Interviewer: Which surface of the target does the binder cover?

Designer: A mostly helical face and its neighboring loops on a DUF2267 domain-containing protein from Kitasatospora, with small and hydrophobic side chains among acidic ones. The structures are models, and every effect on binding is a computed judgment of the interface, not a measurement.

Interviewer: The target sequence is: MGVNTVDYPAFLASVRTAGGYEDNQGADQAVRTVLGVLGERLGAGSAENLAAQLPEPAAEYAVPEDDQQAAGWGIEEFLTRLADLGDTTVDEAAIDASAVLGTVAESIDGGELNAVLSRLPTGYADYFGHPELA

The starting binder, a nanobody, is: QVQLVESGGGLVQAGGSLRLSCAASGRTRGVINMGWFRQAPGKERDIVAAITLVFGRTYYADSVKGRFTISRDNAKNTVYLQMNSLKPEDTAVYYCNAGLLIFNPGSPLSSWGQGTQVTVSS

Modelled complex:
Amino acid sequence: MGVNTVDYPAFLASVRTAGGYEDNQGADQAVRTVLGVLGERLGAGSAENLAAQLPEPAAEYAVPEDDQQAAGWGIEEFLTRLADLGDTTVDEAAIDASAVLGTVAESIDGGELNAVLSRLPTGYADYFGHPELA
Amino acid sequence: QVQLVESGGGLVQAGGSLRLSCAASGRTRGVINMGWFRQAPGKERDIVAAITLVFGRTYYADSVKGRFTISRDNAKNTVYLQMNSLKPEDTAVYYCNAGLLIFNPGSPLSSWGQGTQVTVSS
């Protein structure tokens, strides 16, 4: 009955389907990019709590290299940073964010989802597929 | 660009049932959620129900909870709205929507069908 851990192939298959990626490599790159920027947004402590409920390598992607403090980005800047890092458009980054964050929301328990969303400003919750939790 | 075709509307007496269908075709990248909205004469277009396509998580407006059910047939790229115990207040044009976000249907990458009329007589 546990919902706290899913293996990475299943996690990646869900992301690939949601985002319409042609292959696993593209989906994995989207996971790495989105979780890396989310980890910077959340800061090291919060990112580590989230990562504890993710399968490897997603867990590693989500944790910043340093004891980084949380950033203050709203959803528009988050998407811009994704687009810049991934060398894509903001529209493509929005697809990546929705596909990856929606899958994260289904892979972690409700308490951790609420904790993550409580640290984020208005606009992120719909990208997690939970606009009611904003 | 995704194209959405609704069907199943019509005239029904109060207490009756209807099943709406929305078939999606064309490019579906960026279609993560699908939903139904409705617009009664003189009113704004309001959310009725939505479903996330990969995980099947559903949302319902309070006014339809327990009476309406949204579902998806993945093989047909089609979502359905089963509407039971219909009331005159349910009379509206029902629109299918597909895109990235559930509550912000005007966002980029969203698409709308042309709508199907539902009329519930007393």

Numbering runs sequentially along each chain, without an antibody scheme. How do they meet?

Designer: The binder's CDR1 lies by target A18, G19 and the helix carrying I95 and S98. CDR2 reaches from target S14 to E132, while CDR3 spans I95, D126 and P131. All changes are to the binder.

Interviewer: What does Y59→K + L100→A + P108→T do?

Designer: The calculation strongly disfavors it, finding no reliable pose. In the starting design, CDR3's L100 rests against target A94, I95 and S98, whereas Y59 and P108 only graze E132 and D91. Alanine would leave that helical patch underfilled, a plausible cause, though not an isolated one.

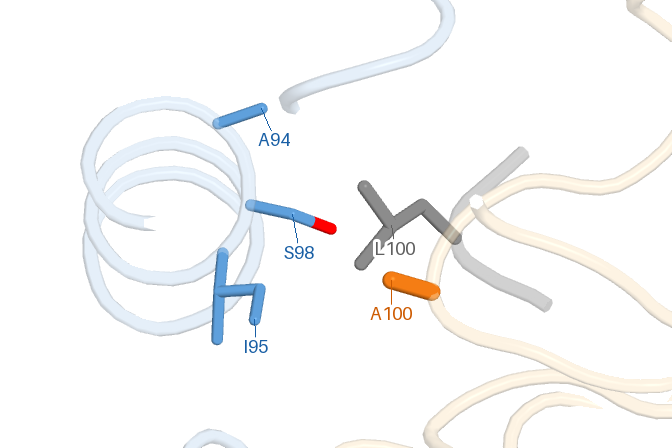
L100→A overlaid on the earlier pose near target A94, I95 and S98, with the old side chain gray, the new orange and target residues blue. Dashes in these pictures mark polar contacts in a single prediction; only those that persist from model to model count as bonds in the text.

Interviewer: And R29→Y + I32→T + R57→G?

Designer: Heavily disfavored, with no dependable placement. CDR1's R29 hydrogen-bonds to the target's G19 backbone and forms salt bridges with E92 and D96, and I32 lies against A18, S98 and A99. CDR2's R57 engages H130 and E132. Removing both positive charges may suit this acidic surface poorly.

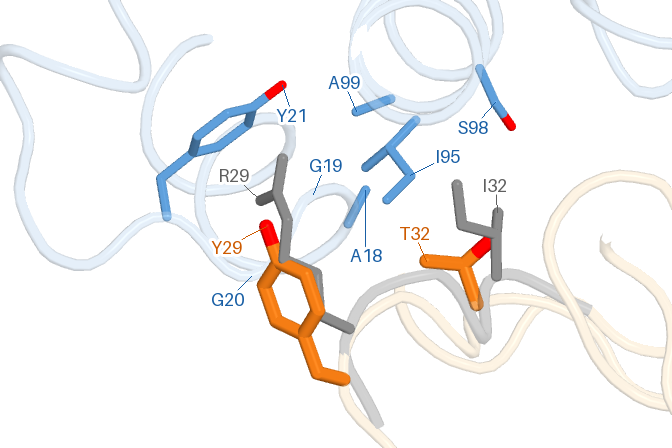
R29→Y and I32→T near target A18, G19, I95 and S98.

Interviewer: How about L101→G + F103→Q + S110→D, all in CDR3?

Designer: This too is sharply disfavored, and its pose is uncertain. L101 ordinarily leans on target D126 and Y127, and F103 on P131, while S110 has no lasting partner. Glycine and glutamine probably give up useful hydrophobic surface.

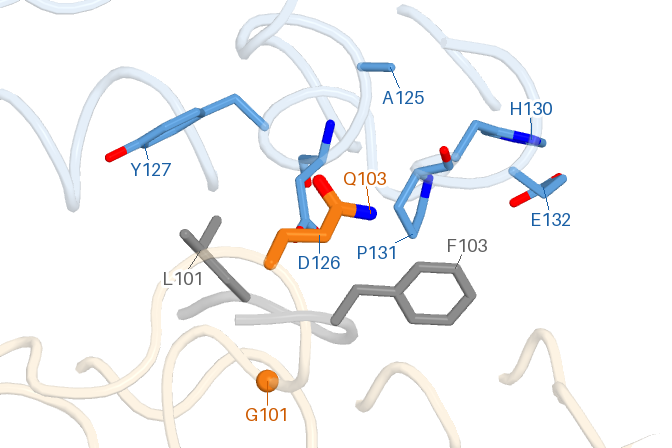
F103→Q and L101→G overlaid on the earlier pose near target D126, Y127 and P131.

Interviewer: What about R29→H + I32→Y?

Designer: The calculation disfavors it by a wide margin and cannot settle on a pose. Histidine lacks arginine's reach and steady charge, and tyrosine may crowd the small target residues beside position 32. Either could be responsible.

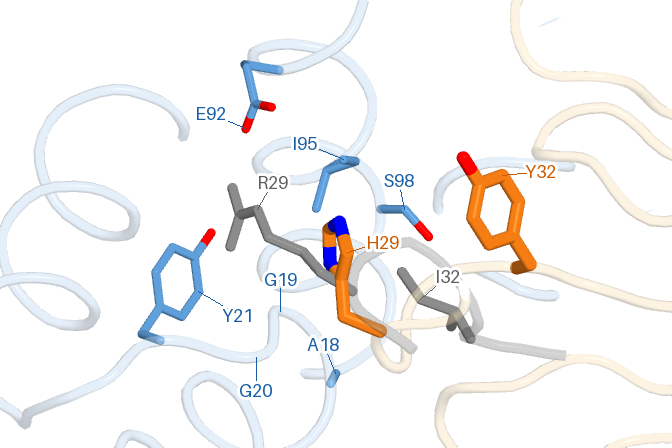
R29→H and I32→Y near target G19, E92, I95 and S98.

Interviewer: Take R29→Y + V54→L + F103→Y.

Designer: Again strongly disfavored, with no trustworthy pose. CDR2's V54 starts against target S14, T17 and A18, and leucine adds bulk there, while Y103 adds a hydroxyl to the ring beside P131. Replacing R29 recurs as a suspect, but always in company.

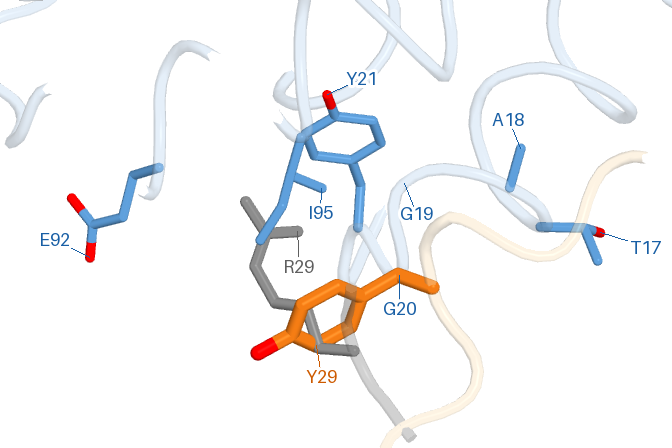
R29→Y near target G19, E92 and I95.

Interviewer: What happens with L101→W + I102→Y?

Designer: The calculation comes down heavily against it, leaving the binding mode unresolved. I102 sits on target G129 and P131, with its backbone hydrogen-bonded to D126. Adjacent large rings might keep this stretch of CDR3 from approaching so closely.

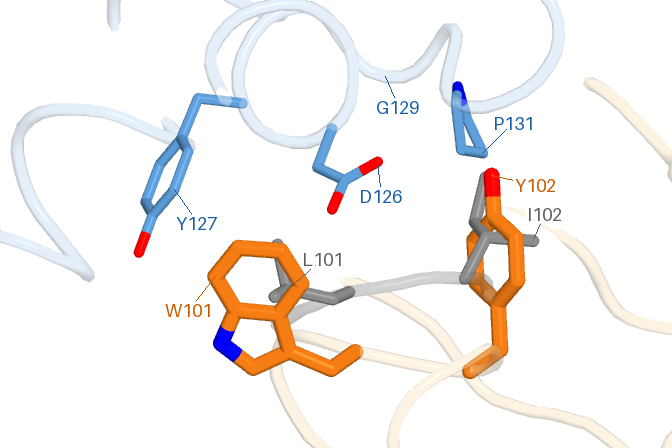
I102→Y and L101→W near target D126, Y127, G129 and P131.

Interviewer: And L109→F + S110→D?

Designer: This variant is favored and becomes the working design. L109 touches target I95, whereas the broader phenylalanine covers D91 as well. D110, like serine, has no stable partner. Elsewhere, binder R29 gains contact with G20, and N104 a hydrogen bond to D126. Wider coverage of the helix may explain the gain, although the changes aren't separated.

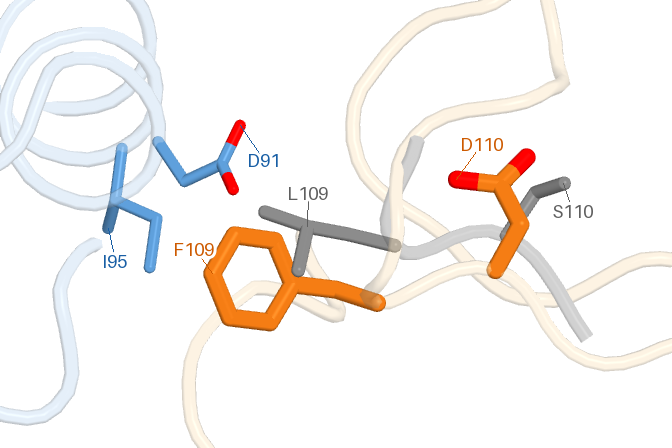
L109→F and S110→D with target D91 and I95.

Interviewer: From there, I32→N + I102→M + F103→L?

Designer: The calculation favors it, so all three carry forward. Position 32 trades packing on target S98 and A99 for a hydrogen bond to S98, whose hydroxyl suits an amide. M102 and L103 retain the backbone bonds to D126 and the contact with P131, though M102 lets go of G129. Binder Y59 picks up P131, while V54 loses S14. No single change can take the credit.

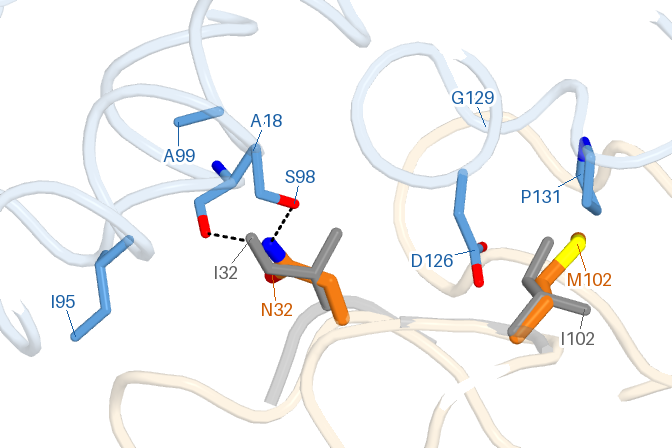
I102→M and I32→N with target S98, A99, D126 and P131.

Interviewer: What of P105→T + G106→N?

Designer: Favored, and both join the working design. Neither CDR3 position touches the target consistently, before or after, and N104 actually loses the hydrogen bond it had gained to D126. The contacts don't explain this result. Replacing proline and glycine may alter the loop's preferred shape.

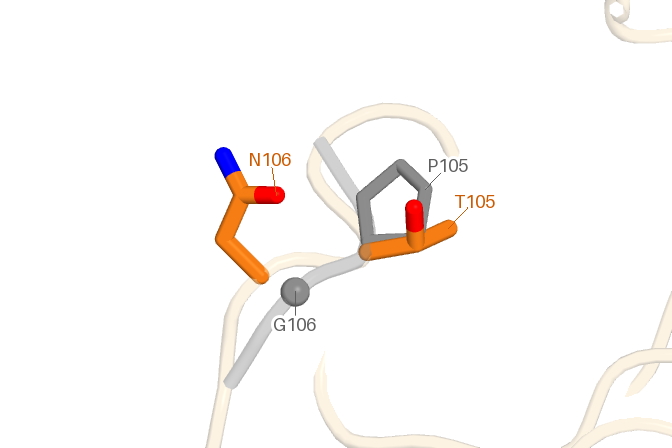
P105→T and G106→N, with no target residue near enough to draw.

Interviewer: How does R27→L + Y59→F fare?

Designer: The calculation is indifferent, so the working design stays. CDR1's R27 only brushes target T17 and A18, and leucine makes no lasting contact. F59 lies on P131 and E132 just as tyrosine does, suggesting the hydroxyl is dispensable. Binder N32 loses a hydrogen bond that the working design makes to A18's backbone, without evident cost.

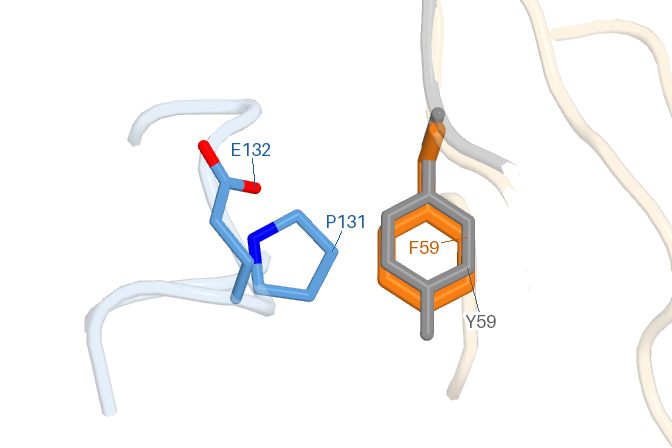
Y59→F beside target P131 and E132.

Interviewer: And V54→L + F55→Y, in CDR2?

Designer: Neither favored nor disfavored, and not kept. Position 54 shifts from target T17 and A18 to S14. F55 rests on S14, T103 and E106, whereas tyrosine hydrogen-bonds to T103 and keeps E106. It looks like an even exchange.

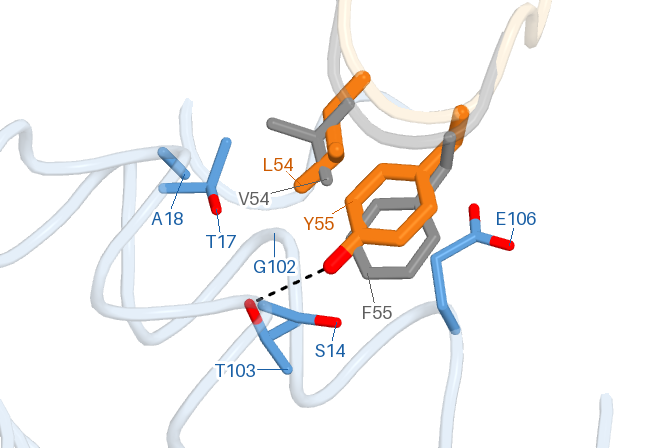
F55→Y and V54→L with target S14, T17, A18, T103 and E106.

Interviewer: What about G30→D + L100→V?

Designer: It is strongly disfavored, and no convincing pose emerges. In the working design, L100 covers target A94, I95 and S98 and makes a backbone hydrogen bond to S98. Valine may be too short for this. Aspartate at CDR1's position 30, where glycine skims I95, also brings negative charge toward an acidic helix.

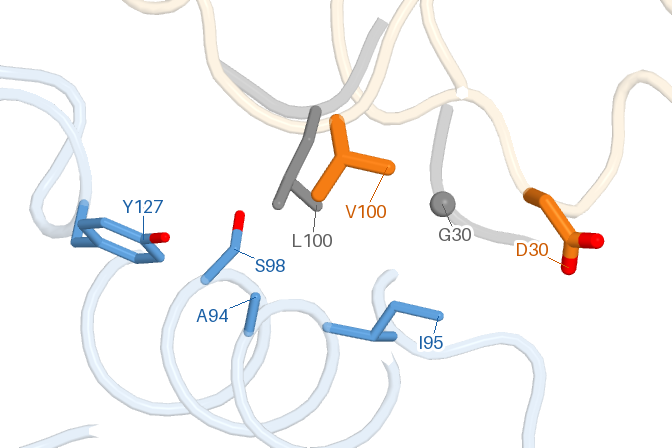
L100→V and G30→D overlaid on the earlier pose near target A94, I95 and S98.

Interviewer: And R29→K + G30→N + L100→Y?

Designer: The calculation disfavors this heavily, again without a reliable pose. R29 now bonds to the target's G19 backbone and lies along G20 and I95, which lysine may not reproduce despite its charge. Asparagine restricts the backbone more than glycine, and tyrosine could overfill leucine's place. The causes remain entangled.

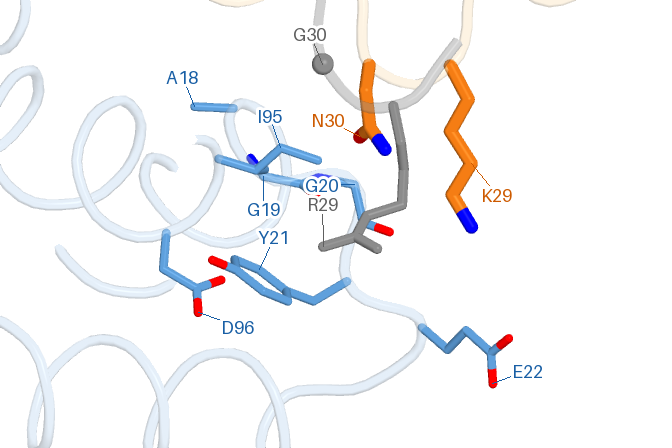
R29→K and G30→N overlaid on the earlier pose near target G19, G20 and I95.

Interviewer: What does R57→G + N104→Y give?

Designer: A draw in the calculation, leaving the working design unchanged. Glycine forfeits R57's current salt bridge to target E106 and its hydrogen bond and packing with H130. Y104 keeps the backbone bond to D126. Binder R29, N32 and V54 shed contacts, but F55 gains A18, A99 and G102, perhaps compensating. So R57 appears replaceable, at least here.

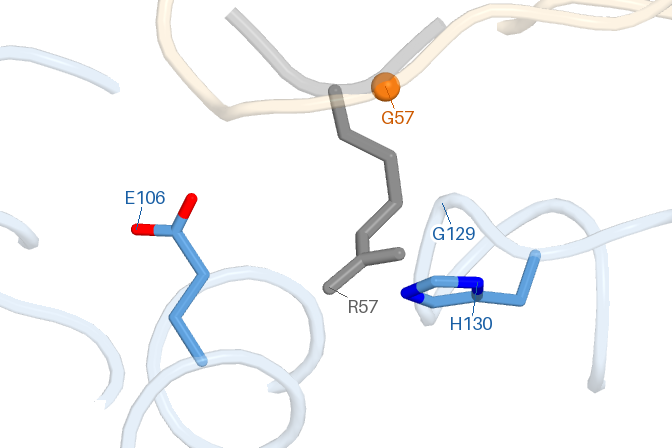
R57→G near target E106, G129 and H130.

Interviewer: How about R27→E + P108→L + F109→L?

Designer: Strongly disfavored, though a pose persists. P108 and F109 both touch target D91 in the working design. L108 loses steady contact, and L109 holds only I95. E27 finds no partner, and binder N32 loses its bond to A18. That bond was lost harmlessly before, so uncovering D91 or adding negative charge seems a likelier cause.

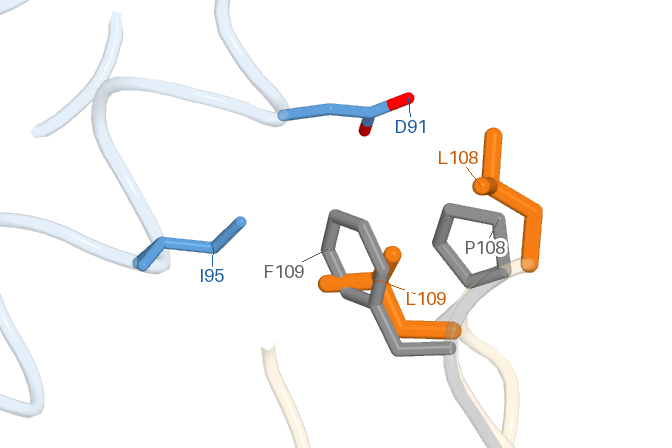
F109→L and P108→L near target D91 and I95.

Interviewer: And R57→K + Y59→F + L103→F?

Designer: The calculation disfavors it. K57 touches target E106 but lacks arginine's salt bridge and its hold on H130. F59 keeps E132 but loses P131, while F103 preserves leucine's contacts with D126 and P131. Since R57→G and Y59→F were each tolerated in other variants, the cost may lie in the combination or in F103.

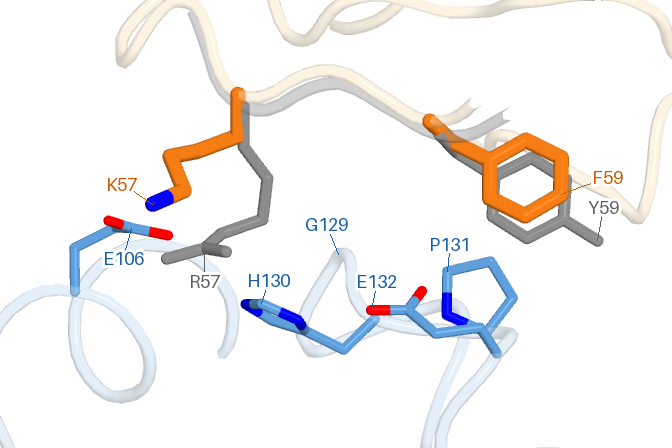
R57→K and Y59→F near target E106, H130, P131 and E132.

Interviewer: Which design comes out best overall?

Designer: The one carrying I32→N + I102→M + F103→L + P105→T + G106→N + L109→F + S110→D. The calculation greatly favors it over the start, and its predicted interface is confident.

Its sequence is: QVQLVESGGGLVQAGGSLRLSCAASGRTRGVNNMGWFRQAPGKERDIVAAITLVFGRTYYADSVKGRFTISRDNAKNTVYLQMNSLKPEDTAVYYCNAGLLMLNTNSPFDSWGQGTQVTVSS

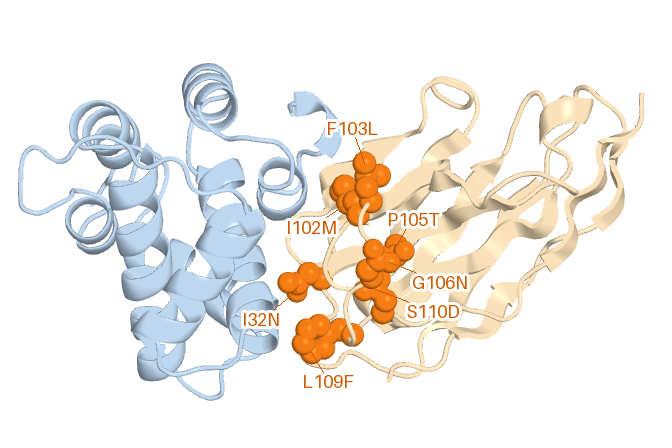
The final complex, target pale blue and binder pale orange, with side chains that differ from the start as orange spheres.

Interviewer: So what does this target want from a binder?

Designer: The predictions favor hydrophobic cover on the helix from target D91 to S98: leucine at binder position 100, proline at 108 and phenylalanine at 109. Along target D126, Y127 and P131, they favor medium-sized hydrophobic side chains at binder positions 101 to 103, with backbone hydrogen bonds from 102 to 104 reaching D126. In CDR1, they favor arginine at 29 for the target's G19 backbone and a compact residue at 32, where asparagine can bond to A18 and S98. CDR2 is more forgiving, with either phenylalanine or tyrosine tolerated at 55 and 59.

They argue against replacing R29, G30 or L100, stripping L101 down to glycine, or putting large rings at 32, 101 and 102. Because every variant combines changes, these are patterns in predicted binding rather than proven effects of single residues.